Designing a nanobody against small ribosomal subunit protein uS5

Target, uS5: MSVDKKPRAAHDSHDLSELLVSVRRVSKVVKGGRRFSFSVLVVVGDEKGRVGCGMGKHAEVSEAKIKAVNAAKKSMIRVYLRESRTLHHDVEAKFCASRVVLRSARVGTGIIAGGSVRAVFEVLGVQDVVAKIIGSSNPHSVIYAVFAAFKNMLSPKQVAGKRSRKVGEVIENR

Starting nanobody, numbered sequentially along its chain: QVQLQESGGGLVQPGGSLRLSCAASGFTSDYSIMSWVRQAPGEGREWVSFINVLDDSAYYADSVKGRFTIARDNVKNTLYLLMDSLKSDDTAVYYCAKFDFGRRFDDSEYWGQGTQVTVSS

This is the structural model for those sequences.
Amino acid sequence: MSVDKKPRAAHDSHDLSELLVSVRRVSKVVKGGRRFSFSVLVVVGDEKGRVGCGMGKHAEVSEAKIKAVNAAKKSMIRVYLRESRTLHHDVEAKFCASRVVLRSARVGTGIIAGGSVRAVFEVLGVQDVVAKIIGSSNPHSVIYAVFAAFKNMLSPKQVAGKRSRKVGEVIENR
Amino acid sequence: QVQLQESGGGLVQPGGSLRLSCAASGFTSDYSIMSWVRQAPGEGREWVSFINVLDDSAYYADSVKGRFTIARDNVKNTLYLLMDSLKSDDTAVYYCAKFDFGRRFDDSEYWGQGTQVTVSS
Repeated sequence: MSVDKKPRAAHDSHDLSELLVSVRRVSKVVKGGRRFSFSVLVVVGDEKGRVGCGMGKHAEVSEAKIKAVNAAKKSMIRVYLRESRTLHHDVEAKFCASRVVLRSARVGTGIIAGGSVRAVFEVLGVQDVVAKIIGSSNPHSVIYAVFAAFKNMLSPKQVAGKRSRKVGEVIENR
Repeated sequence: QVQLQESGGGLVQPGGSLRLSCAASGFTSDYSIMSWVRQAPGEGREWVSFINVLDDSAYYADSVKGRFTIARDNVKNTLYLLMDSLKSDDTAVYYCAKFDFGRRFDDSEYWGQGTQVTVSS
């Protein structure tokens, strides 16, 4: 092993896309008046099946975003994509007031999704997907529901094993 | 590591009020959501309210909007649910839950043992 030939952090850090999902100004009453800070929700991804989300708070939006991105990198997960293009299979999940239903889609469909969910798919590298939000569209609730749905996803190998003998049938429709 | 303990449940008449508390320990302040979830006998869990720990923004299910208030005390590390204008439909076991960002999604979800709220005449 050559420790000094591949700086891991630089390679991983330079390849990530980052999208701001929500910015909220937060006020706090202190001695001498009000103080303001910003609460920021971001999604990050490699556009190749990895995605994370995170939050940060700071007096400055740019600094809050930096904190949010760093947190998002710690929460990154792998989502199994079909043809590097769409979801491997349909999935759904609930989180608090939000239920999300995520469906794989045919070539040319595009990303049909509301704003915060669209951002997740963009940084994930999905090109074709249909997503529906049922209940609250609050960005925090929706983003957590999407990530919960991703955790419910099976790998192509797990799906084939569950259906036994017919991997092609699982993949062909989407 | 993270431990949540609810209290404040009990028997109350319709139109009455209760304050639930959820004491948290083993807790590091980071990016998380704290939530109240209830379960009536023979039913699934129903989300009631959540608060974003980072900025204290609060959100409510339609069934409790205007009657319930979620709040935190940072000094005591305690989550509250202030319940007013209680109805028989509010009868349930109320759970406190915490959902962490930051780590890969193993052990990012913590639940208390619940406290019973009963609304009856």

All structures and binding effects described here are computed predictions, not measurements.

1. What does F101Y do to the nanobody's affinity for the target? Result: Predicted affinity falls. In CDR3, F101 rests against target C53 and Y144, whereas the tyrosine variant cannot be placed reliably. The added hydroxyl may suit this largely nonpolar spot poorly in the starting pose. The starting design remains the current lead.

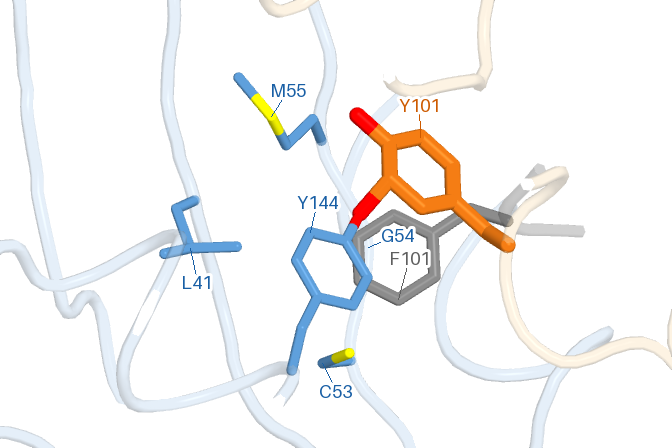
F101Y near target C53, M55 and Y144, with the old side chain gray, the new one orange and target residues blue. Dashes in these pictures mark polar contacts in a single prediction; the text follows the consensus of the predictions, so the two can differ.

2. Is the Y31I variant a gain, a loss or neutral for binding? Result: Neutral in prediction, so it is not kept. In CDR1, Y31 touches target M55 and A71; isoleucine retains only A71. The pose shifts, and new CDR3 hydrogen bonds to target K74 and S75 may compensate.

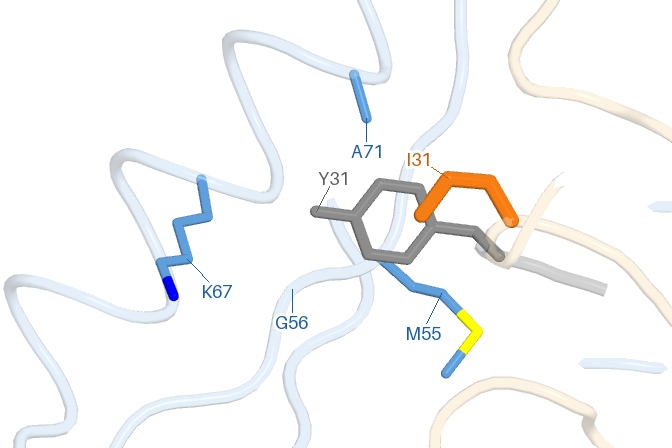
Y31I beside target M55 and A71.

3. What is the net effect on binding when the current lead takes I33L/S35W/F99M? Result: A large predicted loss, with no dependable pose. Binder I33 and F99 normally meet target F95, while binder S35 grazes target C96. Tryptophan might crowd this area, but the changes are not separated.

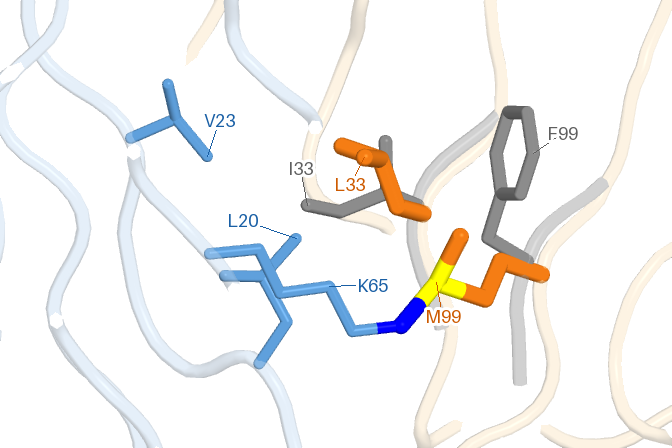
I33L and F99M near target L20, V23 and K65, with the old binder overlaid on the new pose.

4. Does Y31R/F101Y/D107L strengthen binding? Result: Yes, predicted binding improves, and this becomes the current lead. In a shifted pose, binder Y101 meets target F95 and Y144, and position 31 loses its contacts. Binder L107 reaches target F95 and A148, where aspartate had no steady partner. That hydrophobic contact may help, though no single change can be credited. F101Y, unfavorable alone, is tolerated in this company.

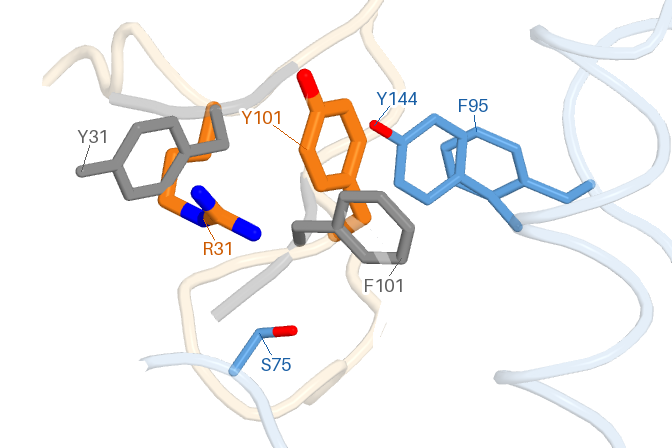
F101Y and Y31R with target S75, F95 and Y144, the old binder overlaid on the new pose.

5. What does F50L/D55F/F105W do to affinity? Result: It sharply reduces predicted affinity. In the current lead, CDR2 F50 covers target C96, A97, N138 and S141, binder D55 hydrogen-bonds to target S39, and binder F105 lies against a largely hydrophobic patch. Altering all three leaves no reliable pose and no clear culprit.

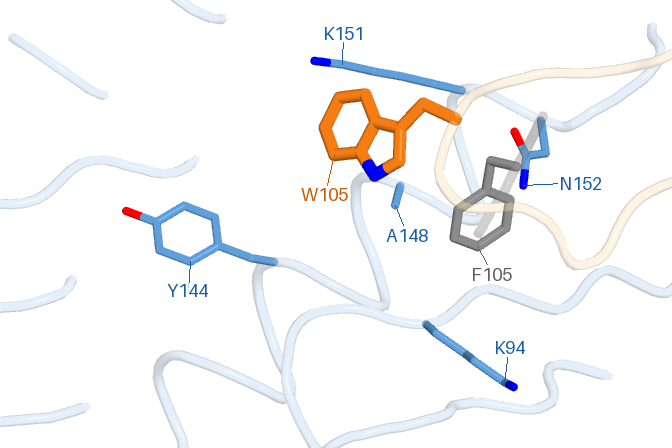
F105W in overlay, near target Y144, A148 and K151.

6. Is Y59N a gain, a loss or neutral? Result: A large loss in predicted binding. In CDR2, Y59 lies against target R24, N138 and H140, hydrogen-bonding to the histidine. The variant's placement is uncertain; asparagine can form hydrogen bonds but probably lacks the ring's reach and surface.

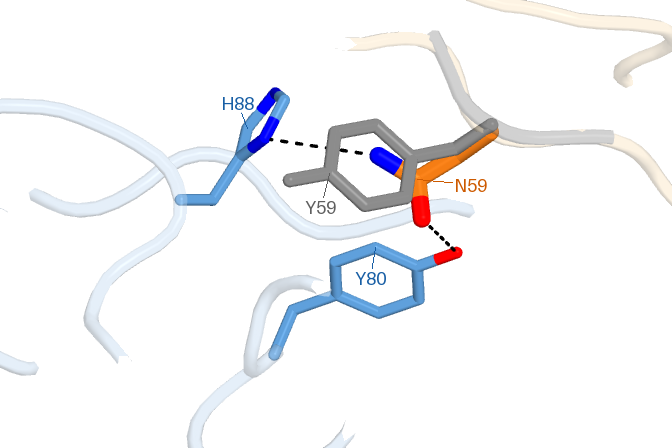
Y59N in overlay, near target Y80 and H88.

7. What is the net effect of Y59Q/F99L/Y101M? Result: A large loss in computed binding, without a trustworthy pose. Besides Y59, the binder gives up two rings that contact target F95. Reduced aromatic packing is a plausible cause, though each change's share is unknown.

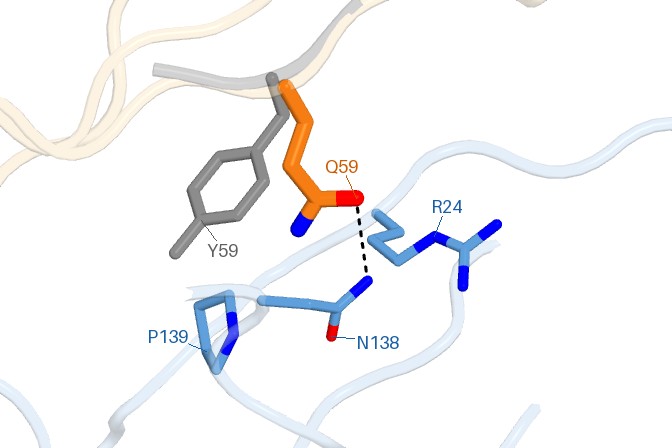
Y59Q in overlay, near target R24, N138 and P139.

8. Does F105R strengthen binding? Result: No, predicted binding gets much weaker. In CDR3, F105 nestles among target C53, S75, I77, Y144 and F147, while arginine finds no lasting contact. This mostly nonpolar patch appears to favor a hydrophobic ring over a charge.

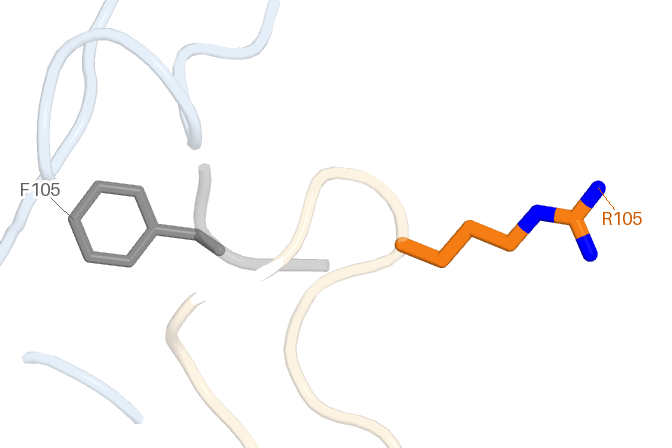
F105R in overlay, with no target residue close enough to draw.

9. What does L107S do to affinity? Result: It greatly reduces predicted affinity. Binder L107 contacts target F95 and A148, and with serine the complex has no convincing arrangement. A small polar side chain presumably cannot replace leucine's hydrophobic contact.

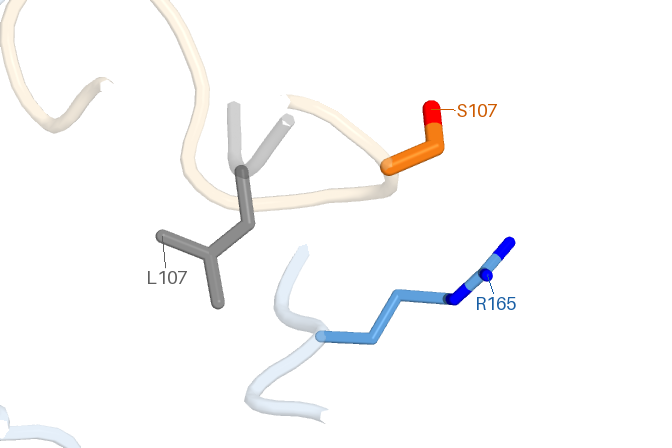
L107S in overlay, near target R165.

10. Is I33N/Y59W/R103H a gain, a loss or neutral? Result: A large predicted loss, leaving the pose unresolved. Binder I33 normally touches target F95 and C96, and binder R103 brushes target K74 and S75. Polarity at binder position 33 or extra bulk at 59 could be responsible.

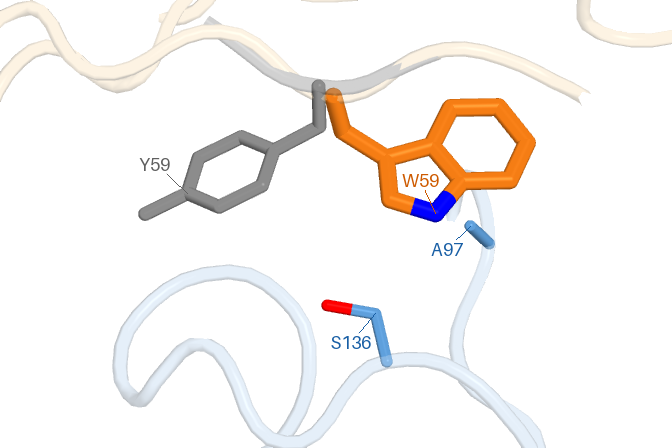
Y59W in overlay, near target A97 and S136.

11. What is the net effect of R104V/F105D/L107D? Result: A loss in modelled binding. As the pose shifts, binder V104 meets target K74, and binder D107 forms a salt bridge with target K151. Binder position 105 leaves its hydrophobic patch for target K166. The new contacts apparently do not repay the lost nonpolar packing.

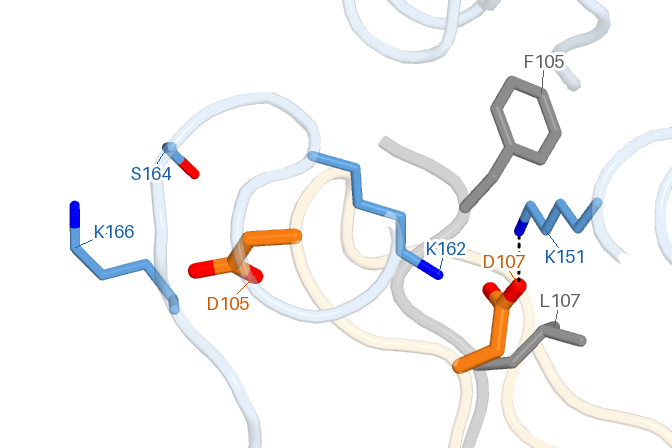
F105D and L107D in overlay, near target K151 and K166.

12. Does Y59T strengthen binding? Result: No, binding is predicted to be much weaker, and no reliable pose emerges. Threonine keeps a hydroxyl but is probably too short to span target R24, N138 and H140 as tyrosine does.

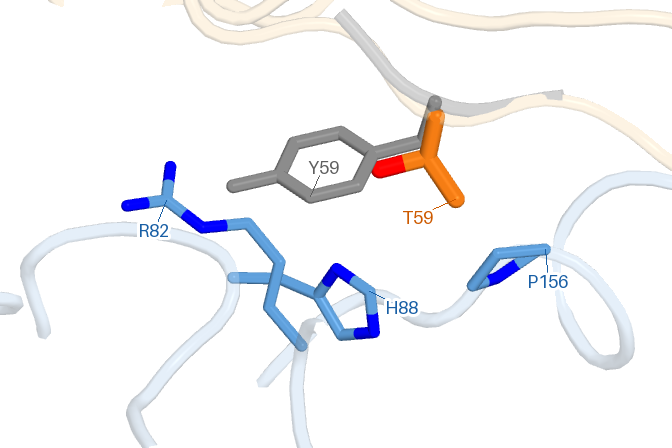
Y59T in overlay, near target R82, H88 and P156.

13. What does F99L/Y101F/R104I do to affinity? Result: It reduces predicted affinity. In a shifted pose, binder L99 meets target F95 and Y144, binder F101 occupies the patch around target C53 and F147, and binder I104 makes a backbone hydrogen bond with target K74. Contacts elsewhere are both gained and lost, so they do not clearly explain the decline.

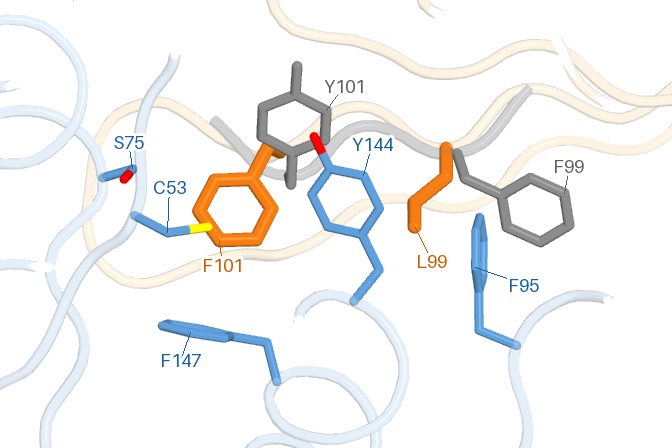
Y101F and F99L in overlay, with target C53, F95, Y144 and F147.

14. Is D106S a gain, a loss or neutral? Result: A large predicted loss. In CDR3, D106 forms a salt bridge with target K151, which neutral serine cannot do. The variant has no dependable pose, so it is unclear whether the bridge or something else, such as loop shape, matters.

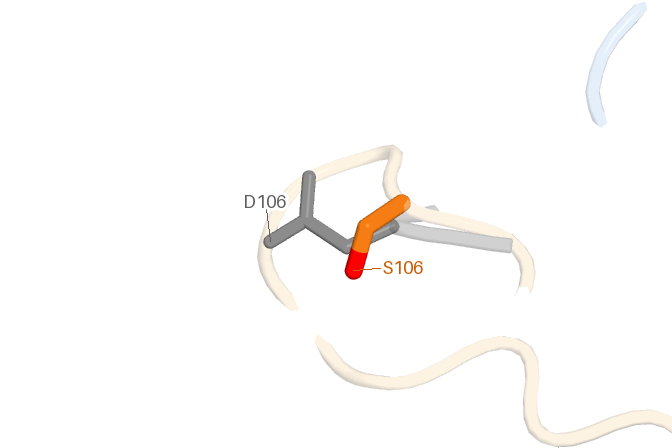
D106S in overlay, with no target residue close enough to draw.

15. What is the net effect of Y59S? Result: A loss in predicted binding, milder than with asparagine or threonine. Serine hydrogen-bonds to target N138 but no longer reaches target R24 or H140, and binder D106 loses its salt bridge. A small polar residue seems only a partial substitute for tyrosine.

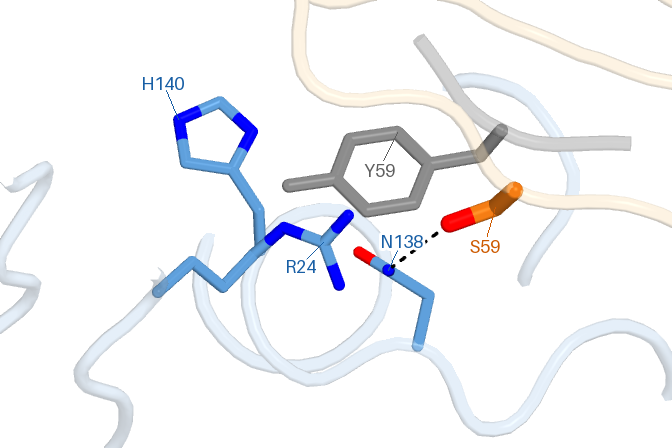
Y59S beside target R24, N138 and H140.

16. Does S108P strengthen binding? Result: Yes, predicted binding is much stronger, and the change joins the current lead. Neither residue at this CDR3 position contacts the target steadily, so proline may act by restricting the loop's backbone. Binder R31 and L54 gain hydrogen bonds to target M55 and K57, respectively, and binder Y101 reaches target M55. The binder's D106 salt bridge disappears, suggesting that it is dispensable here.

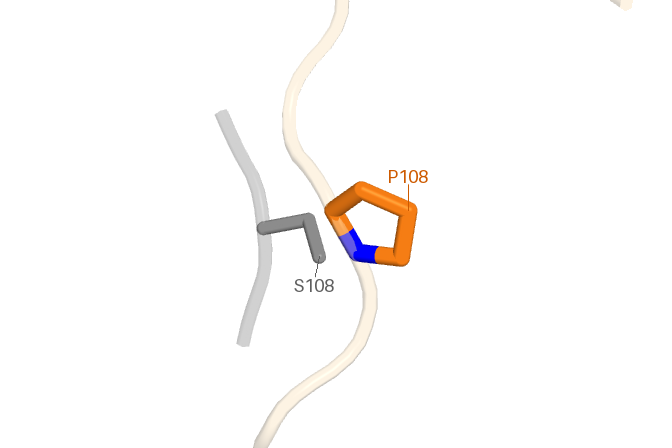
S108P, with no target residue close enough to draw.

17. What does D55F/Y101M/R103Q do to affinity? Result: It reduces predicted affinity. Binder F55 spreads across target residues including R24, L41 and M55, but gives up aspartate's hydrogen bond to target S39. Binder position 101 loses target H140, and Q103 only skims target K74. A broader footprint at one position does not ensure a better design.

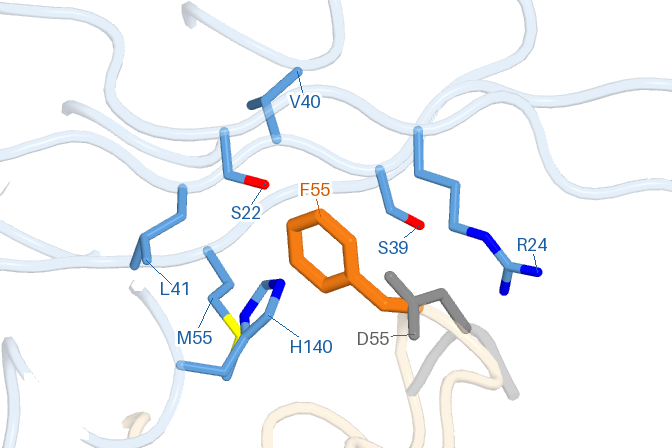
D55F among target R24, S39, L41, M55 and H140.

18. Is I33L a gain, a loss or neutral? Result: A predicted gain, carried into the current lead. In CDR1, leucine keeps isoleucine's contacts with target F95, C96 and H140 and adds target S141, which binder F50 also regains. Different branching probably improves the fit. The same change was part of the loss in trial 3, on another background with other partners.

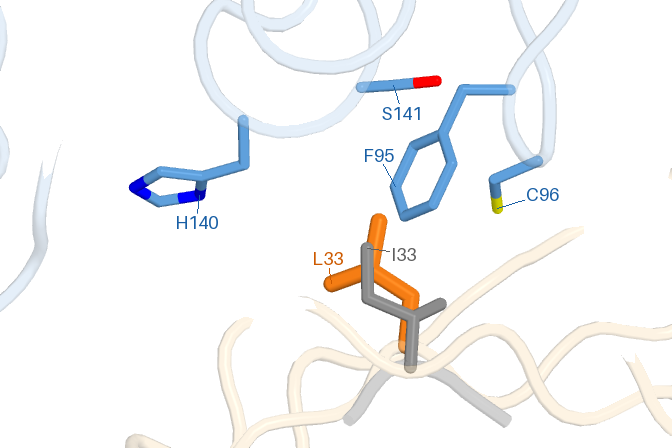
I33L beside target F95, C96, H140 and S141.

19. What is the net effect of F99W? Result: A large loss in predicted binding, so phenylalanine stays. Tryptophan still touches target F95 and C96, but binder L33, R103 and F105 lose target S141, K74 and I77, respectively. The larger ring may nudge its neighbors out of place.

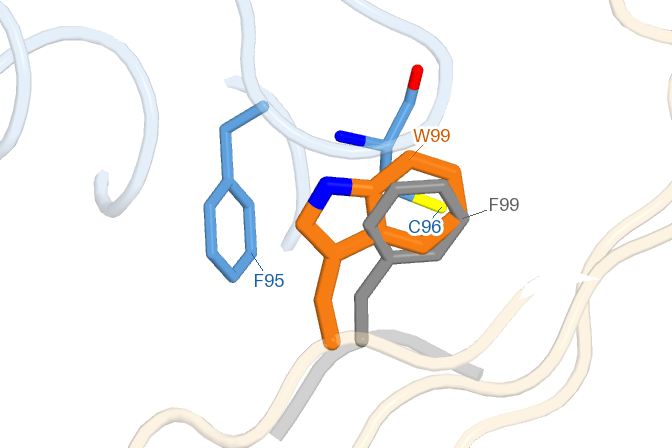
F99W beside target F95 and C96.

The best design overall carries Y31R/I33L/F101Y/D107L/S108P and is predicted to bind far better than the start, with a confidently modelled interface.

Final sequence: QVQLQESGGGLVQPGGSLRLSCAASGFTSDRSLMSWVRQAPGEGREWVSFINVLDDSAYYADSVKGRFTIARDNVKNTLYLLMDSLKSDDTAVYYCAKFDYGRRFDLPEYWGQGTQVTVSS

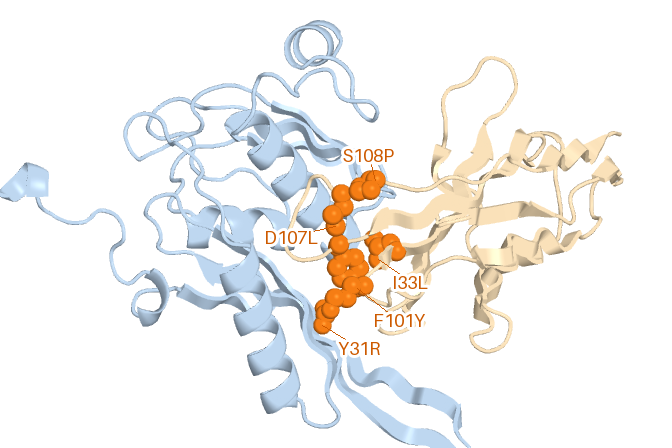
The whole final complex, with the target pale blue, the binder pale orange and side chains that differ from the start as orange spheres.

For this target, the predictions favor closely fitted hydrophobic side chains. Binder L33, F50 and F99 surround target F95 and C96, with framework W47 on neighboring target A97. Binder F105 covers the patch around target I77, Y144 and F147, and binder Y101 spans target M55 and Y144. On the polar side, the predictions favor keeping binder D55, paired with target R24 and S39, and binder Y59, hydrogen-bonded to target N138. They also favor proline at binder position 108 and retaining D106 and L107, although none of these is a main contact in the final interface.

In the binder, the predictions argue against charge at 105, small polar residues at 59, serine at 106 or 107, and tryptophan at 99.